The starting design was a 116-residue nanobody set against a mostly helical face of its target, a plasmid stabilization system protein from Pirellulaceae.

Target sequence: MSDLRPIIRRLKAAEDVEHHATYIADGSIDTALRFLERAEQTIKGLALFPSSGSLFPSRNPEFAGLRTKLVKDFPNHVVFYVERQDAIEVIRVLRGGHDMSVAVEEN

Starting nanobody: EVQLVESGGGLVQPGRSLTLSCAASGFTISNGILGWYRQAPGKQRELVAAIFKRTISYADSVKGRFTISRDNAKNSIYLQMNSLRPEDTALYYCAAPELKWKLEYWGQGTQVTVSS

Co-folded model of the target and the binder:
């Protein structure tokens, strides 16, 4: 069986998810648990369909080919990722309406 | 080093009780979502109970029988399992669901076997 490329998640992307989940949990722990499940499902799907996300322009050469994918059932949360030769790298997970270009570029 | 260690499993008869413990180290549990999961052979891992601050969620199959609690001073969570049934037989894990993105961590778990 051919192996899919691994999903690599930057520490800041993991921190993003943690922040969003705890913010949502203040209102509803069940919704936060669903968010975590849907984020995982969305990100795992990128290994199968790495070009499914929309291109997102970035001035940082490190993020050439940066793409976005909405978290399933949570369209205000956006996964930022890059398809690398040997991995799918998740850069950030940010809320829409936030200045996402600035947040991605800041590291 | 972040670590979650489960304990307290065993072999018990139907209708009896067990208490599972999960000790956390390397992070503080008071600020996060913590949960108990279980996996029976040949089945998918499922959420049993979760706690965040003062709010708790239970799977329908365990409501009224299981109680999750947290002790911030001991950096631990517990699962009190009453009125155990054979279908509760599983390997039980604790996890911080939002932190497993950082850790990709599942411990060895603690086995609960409910049988006559």
């Amino acid at each position: 069986m051919s192996d899919l490329r691994p999903i690599i998640r930057r520490l800041k992307a993991a921190e993003d998810v943690e922040h969003h989940a705890t913010y949502i949990a203040d209102g509803s722990i069940d919704t936060a648990l669903r968010f975590l499940e849907r984020a995982e499902q969305t990100i795992k799907g990128l290994a199968l369909f790495p070009s499914s996300g929309s291109l997102f322009p970035s001035r940082n050469p490190e993020f050439a080919g940066l793409r976005t994918k909405l978290v399933k059932d949570f369209p205000n949360h956006v996964v930022f990722y890059v398809e690398r030769q040997d991995a799918i790298e998740v850069i950030r997970v940010l809320r829409g309406g936030h200045d996402m270009s600035v947040a991605v570029e800041e590291n | 080093e972040v670590q979650l260690v489960e304990s307290g499993g065993g072999l018990v008869q139907p209708g009896r009780s067990l208490t599972l413990s999960c000790a956390a180290s390397g992070f503080t549990i008071s600020n996060g979502i913590l949960g108990w999961y279980r996996q029976a052979p040949g089945k998918q891992r499922e959420l049993v109970a979760a706690i965040f601050k003062r709010t708790i969620s239970y799977a329908d199959s365990v409501k009224g029988r299981f109680t999750i609690s947290r002790d911030n001073a001991k950096n631990s969570i517990y699962l009190q399992m009453n009125s155990l049934r054979p279908e509760d037989t599983a390997l039980y894990y604790c996890a911080a669901p939002e932190l497993k993105w950082k850790l990709e961590y599942w411990g060895q778990g603690t086995q609960v076997t409910v049988s006559s």

Residues are numbered sequentially along each chain, not by an antibody scheme. Every structure and outcome here is a model's prediction, plausible but untested by experiment.

In CDR1, the binder's Ile33 rested on target Ala21 and Ala25. In CDR2, Phe52 lay across target Thr22, Ala25, Asp26 and Ile29, while Lys53 and Ser57 made polar contacts with target Asp26 and Asp30. CDR3 covered the area around target Ala14, Glu18 and Leu36. Each mutant was compared with the reference, meaning the best design up to that point.

The first mutant changed binder Ala50, which sat against target Leu33, to Glu. Under this change, predicted affinity fell sharply. The model could not place the binder with confidence, perhaps because a larger, charged side chain fitted poorly beside a leucine.

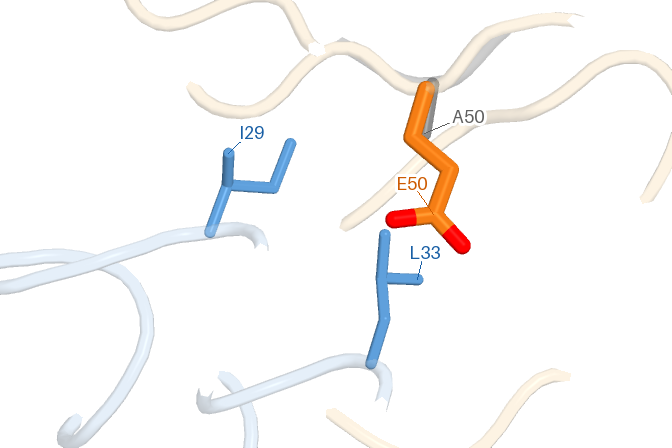
Ala50 to Glu, overlaid on the earlier pose near target Ile29 and Leu33, with the old side chain gray, the new one orange and target residues blue. In every panel, a dashed line is a polar contact in that particular model; the discussion ignores those that don't recur across predictions.

Binder Leu99, which touched target Glu18, was changed to Pro. The predicted effect on binding was negative. Proline made no steady contact, and its neighbors suffered too: Glu98 lost target Leu36, and Trp101 lost target Arg9 and Val17. Its rigid backbone may have distorted the loop in this pose.

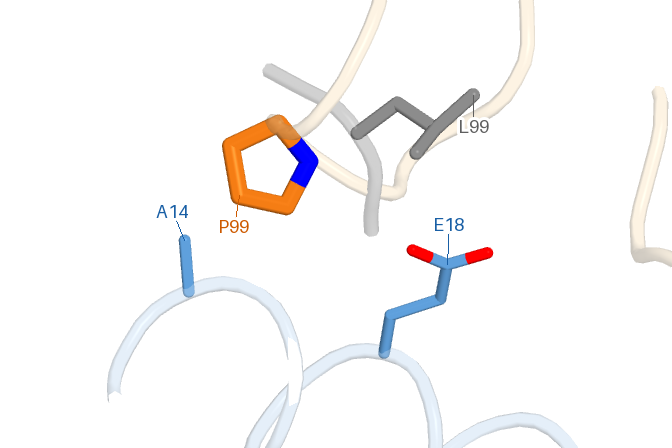
Leu99 to Pro, with target Ala14 and Glu18.

Ile33 to Val shortened the binder side chain lying on target Ala21 and Ala25. This was expected to weaken the complex greatly. No reliable pose emerged, which suggests that the packing here depended on isoleucine's one extra carbon.

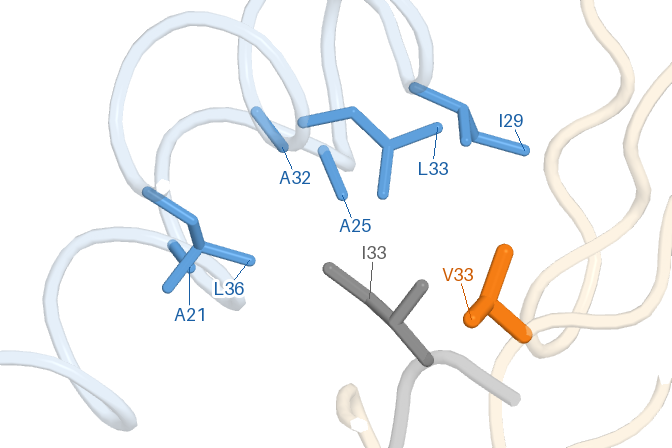
Ile33 to Val, with target residues including Ala21, Ala25 and Leu33.

A double mutant combined Thr55 to Ala with Ser57 to Tyr. The threonine had touched target Ile29, and the serine had hydrogen-bonded to target Asp30. According to the structural model, the pair decreased binding. The pose became uncertain, and lost packing, a lost hydrogen bond or tyrosine's bulk could each have been responsible.

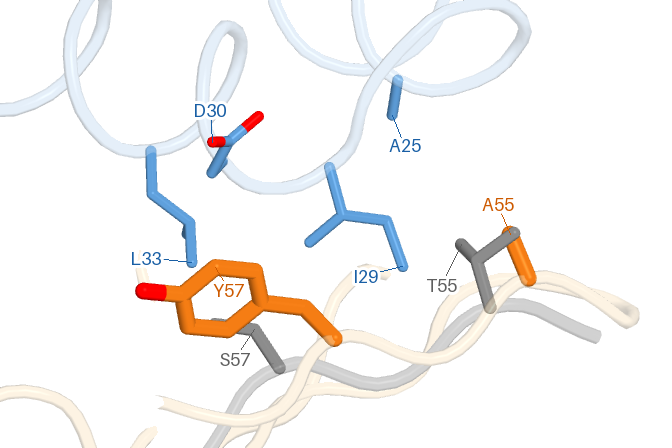
Thr55 to Ala and Ser57 to Tyr, with target Ala25, Ile29, Asp30 and Leu33.

Leu99 to Asn put an amide where the binder's leucine met target Glu18. In the model, this mutant looked like a far worse binder than the reference. It had no dependable pose to inspect, but the two side chains are of roughly similar shape, so the loss of nonpolar surface was a likely cause.

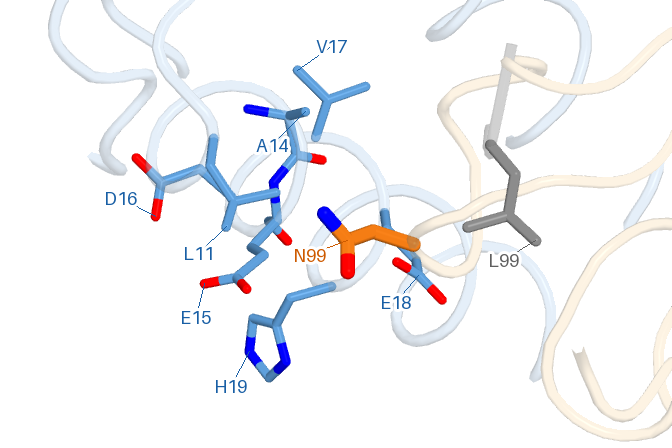
Leu99 to Asn, overlaid on the earlier pose near target Leu11 and Ala14 through His19.

Binder Glu98, which touched target Leu36 and the like-charged Glu18, was changed to Asn. Under this change, predicted affinity held steady, and the reference kept Glu98. Asparagine only grazed target Glu18, Ala21, Thr22 and Leu36, so relief from charge repulsion may have been offset by looser packing.

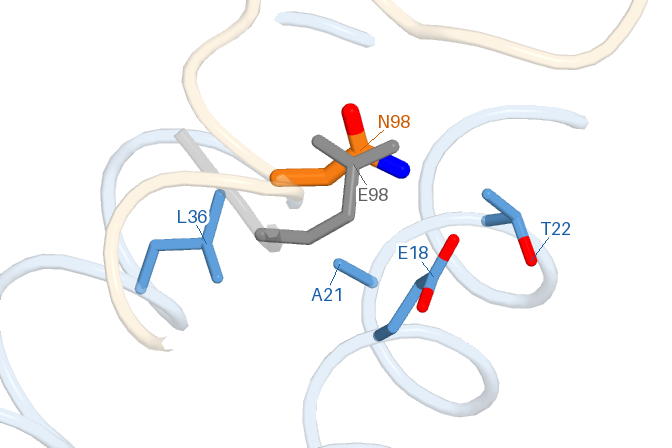
Glu98 to Asn, with target Glu18, Ala21, Thr22 and Leu36.

Pro97 to Phe replaced a CDR3 residue that scarcely reached target Leu33 and Leu36. The computed effect on binding was positive, and this mutant became the reference. Phenylalanine settled on target Leu33, and the pose shifted. Binder Ile33 left target Ala21 and Ala25 for Leu33, binder Lys100 gained target Ala14 and Glu18, and binder Phe52 lost target Asp26. Better cover of the nonpolar leucine probably helped, though the wider rearrangement may also have mattered.

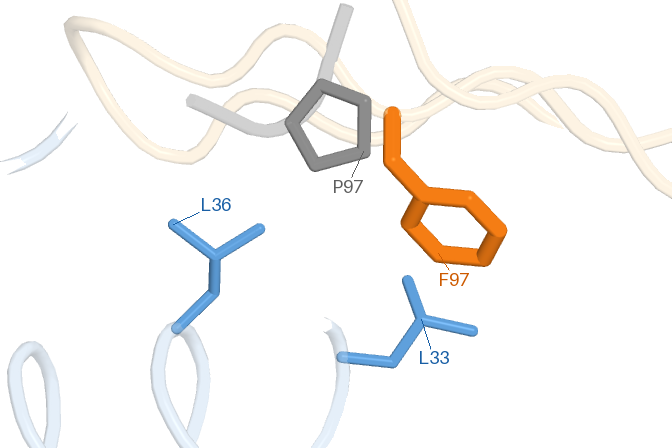
Pro97 to Phe, with target Leu33 and Leu36.

Binder Trp101, now lying on target Leu11 and Ala14, was changed to Met. The change was expected to weaken the complex severely. Methionine found no lasting contact, and binder Lys100 lost target Ala14. A thin, flexible chain apparently could not stand in for the broad indole ring.

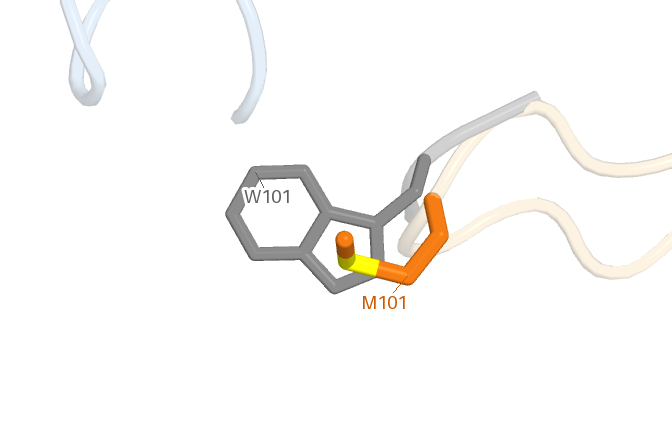
Trp101 to Met, with the old binder overlaid on the new pose and no target residue near enough to draw.

Leu99 to Pro was then made in the Phe97 background, where the leucine still touched target Glu18. According to the model, it left binding about the same, and it was not kept. This time proline reached target Glu18 and Leu36, while binder Lys53 gained target Thr22 and binder Ile33 lost target Ile29. The shifted pose probably accommodated proline better, a reminder that a change's effect depends on its surroundings.

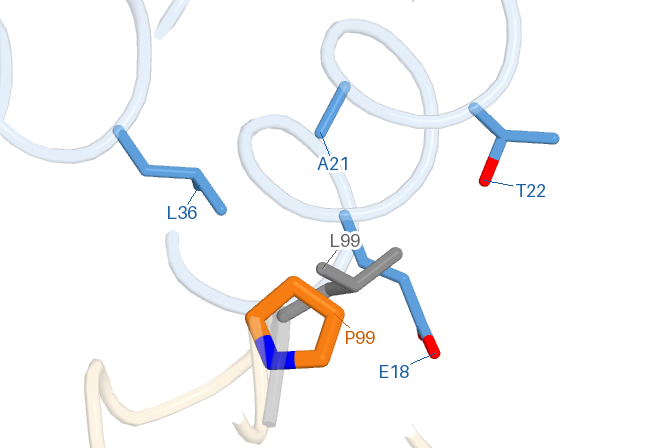
Leu99 to Pro, with target Glu18, Ala21, Thr22 and Leu36.

Lys102 to Asn altered a CDR3 residue that lay along target Leu36 and Glu40 and formed a salt bridge with Glu37. The modelled mutant looked like a far better binder than the reference and took its place. Asparagine stayed against target Leu36 and hydrogen-bonded to its backbone and to target Glu40. These close contacts may have been worth more than a salt bridge from a long, mobile lysine.

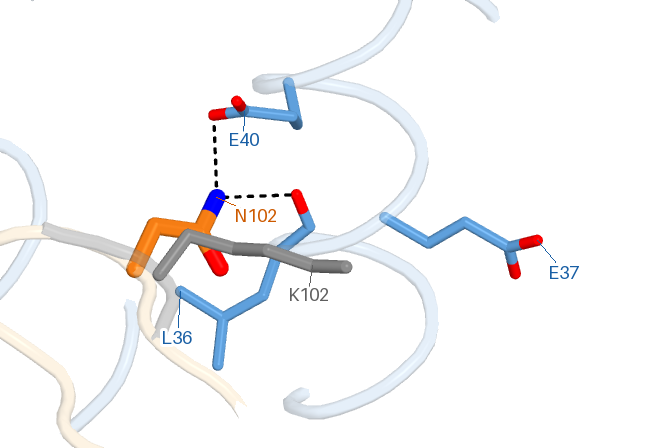
Lys102 to Asn, with target Leu36, Glu37 and Glu40.

Thr55 to Leu and Phe97 to Met came together, at binder positions touching target Ile29 and Leu33 respectively. Under the pair, predicted affinity went down. Both contacts survived, methionine added target Leu36, and binder Asn102 pressed against target Glu40. However, binder Ala50 lost target Ile29, and Ser57 lost its hydrogen bond to target Asp30. Loosening CDR2 may have outweighed the gains, though neither change could be blamed alone.

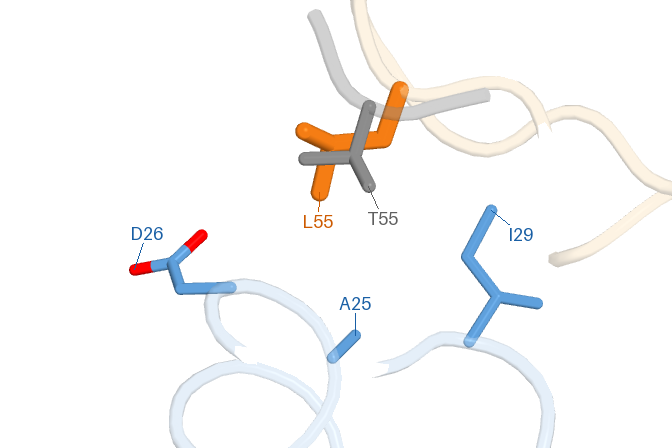
Thr55 to Leu, with target Ala25, Asp26 and Ile29.

Another mutant paired Lys100 to Arg with Asn102 to Ile. The lysine had touched target Ala14 and Glu18, and the asparagine had hydrogen-bonded to target Leu36 and Glu40. The predicted effect on binding was positive, and both changes entered the reference. Arginine kept the lysine's contacts and added a salt bridge to target Glu18. Isoleucine traded hydrogen bonds for packing against target Val17, Leu36, Ala39 and Glu40. Either or both could explain the gain.

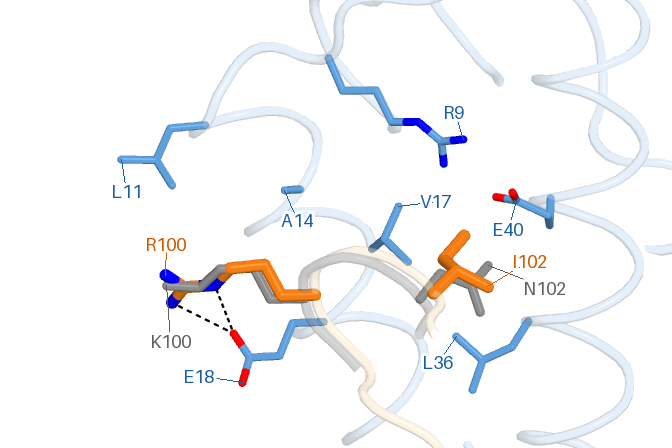
Lys100 to Arg and Asn102 to Ile, with target residues including Ala14, Val17, Glu18, Leu36 and Glu40.

Trp101 to Ser removed the binder's ring from target Leu11 and Ala14. This was expected to leave the complex much weaker. Serine merely brushed target Arg9. Together with the methionine result, this suggested that the position needed a large, flat surface.

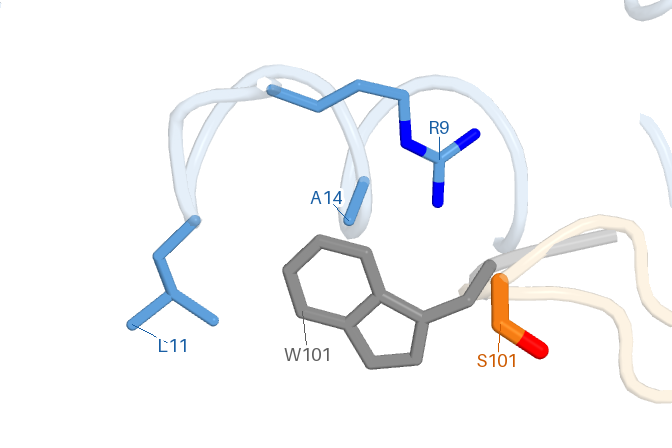
Trp101 to Ser, with target Arg9, Leu11 and Ala14.

Binder Leu99, by now against target Glu18 and Ala21, was changed to Tyr. According to the model, binding decreased steeply. Yet tyrosine touched target Glu18, Thr22 and Leu36, and its backbone hydrogen-bonded to that of Glu18. These contacts did not explain the loss.

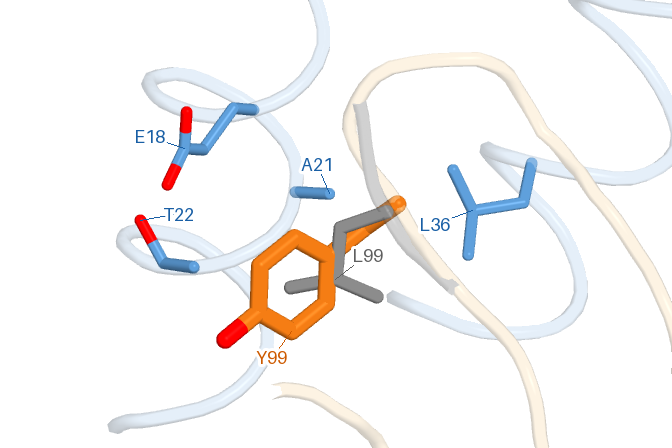
Leu99 to Tyr, with target Glu18, Ala21, Thr22 and Leu36.

Phe52 to Leu was combined with Arg100 to Asn. The phenylalanine had covered target Thr22, Ala25 and Ile29, and the arginine had touched target Ala14 and paired with Glu18. This mutant looked, in prediction, like a much poorer binder than the reference. Leucine hardly reached the ring's partners, asparagine kept the packing without the salt bridge, and binder Ser57 lost its bond to target Asp30. Both loops lost contacts, so the cost could not be assigned to either change.

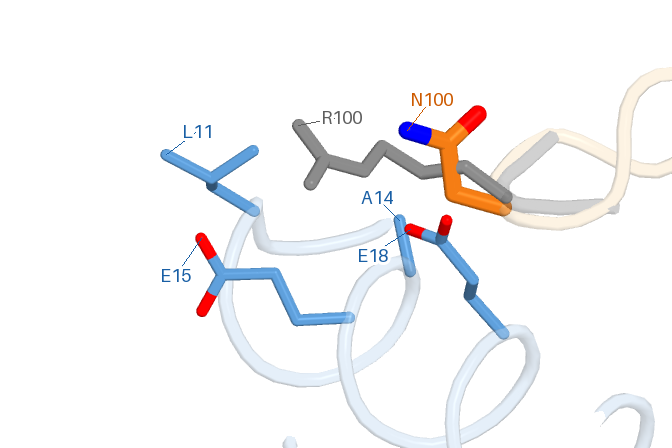
Arg100 to Asn, with target Leu11, Ala14, Glu15 and Glu18.

Leu99 to His placed a polar ring where the binder met target Glu18 and Ala21. Under this change, computed affinity dropped a long way, and the model settled on no convincing pose. Since asparagine and tyrosine also fared badly, while proline was tolerated in one pose, the site seemed to prefer compact aliphatic residues.

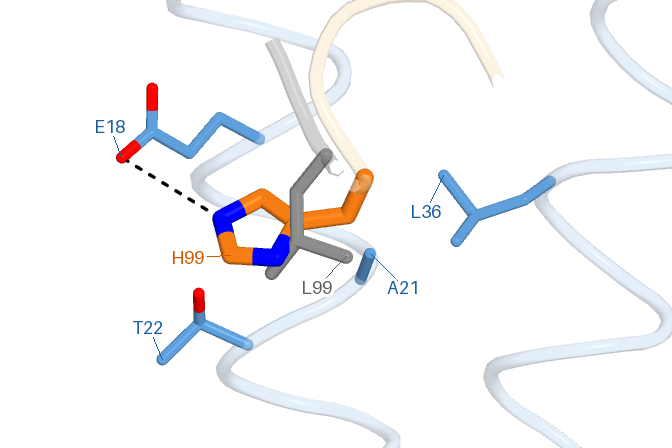
Leu99 to His, with target Glu18, Ala21, Thr22 and Leu36.

Phe97 to His swapped the binder's ring on target Leu33 for a smaller one. The predicted effect on binding was roughly neutral, and Phe97 stayed. Histidine kept the same contact, so a flat ring may have mattered more here than strong hydrophobicity.

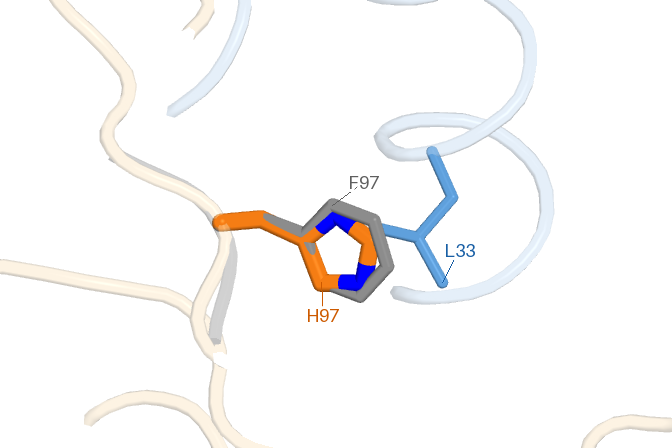
Phe97 to His, with target Leu33.

Ile56 to Glu added a charge at a CDR2 position that only skimmed target Ile29. This was expected to leave the complex essentially unchanged, and it was not carried forward. Glutamate made equally little contact, probably because the position lay at the rim of the interface.

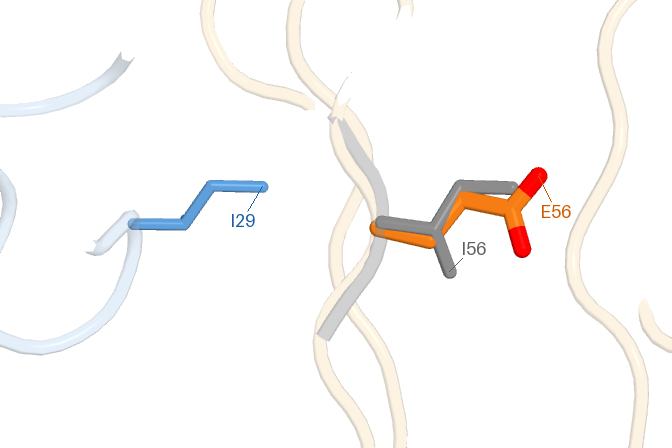
Ile56 to Glu, with target Ile29.

The best design overall carried Pro97 to Phe, Lys100 to Arg and Lys102 to Ile. It had a confidently modelled interface and was predicted to bind far better than the start.

Its sequence: EVQLVESGGGLVQPGRSLTLSCAASGFTISNGILGWYRQAPGKQRELVAAIFKRTISYADSVKGRFTISRDNAKNSIYLQMNSLRPEDTALYYCAAFELRWILEYWGQGTQVTVSS

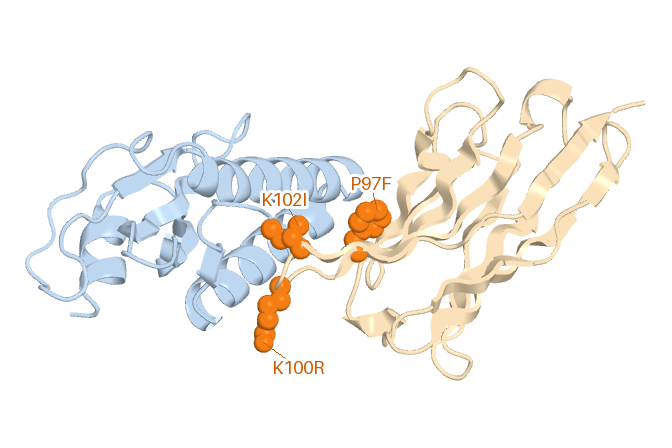
The whole final complex, with the target pale blue, the binder pale orange and the side chains that differ from the start as orange spheres.

The predictions favored a binder that covered the nonpolar patches on the target's helices and gave nearby acidic residues a polar partner. In CDR3, that meant a ring at 97 on target Leu33, leucine at 99 against target Glu18 and Ala21, and tryptophan at 101 over target Leu11 and Ala14. At 102, beside target Leu36, asparagine was strongly preferred to lysine. Isoleucine there did better still when accompanied by arginine at 100, which paired with target Glu18.

In the other loops, the model favored keeping the binder's Ile33, Ala50, Phe52 and Thr55 around target Ile29, with Ser57 hydrogen-bonded to target Asp30, although 52, 55 and 57 were changed only in double mutants. Binder positions 56 and 98 each tolerated the one substitution tried. The predictions argued against a shorter side chain at 33, an acidic one at 50, a polar or aromatic one at 99, and the loss of the large ring at 101.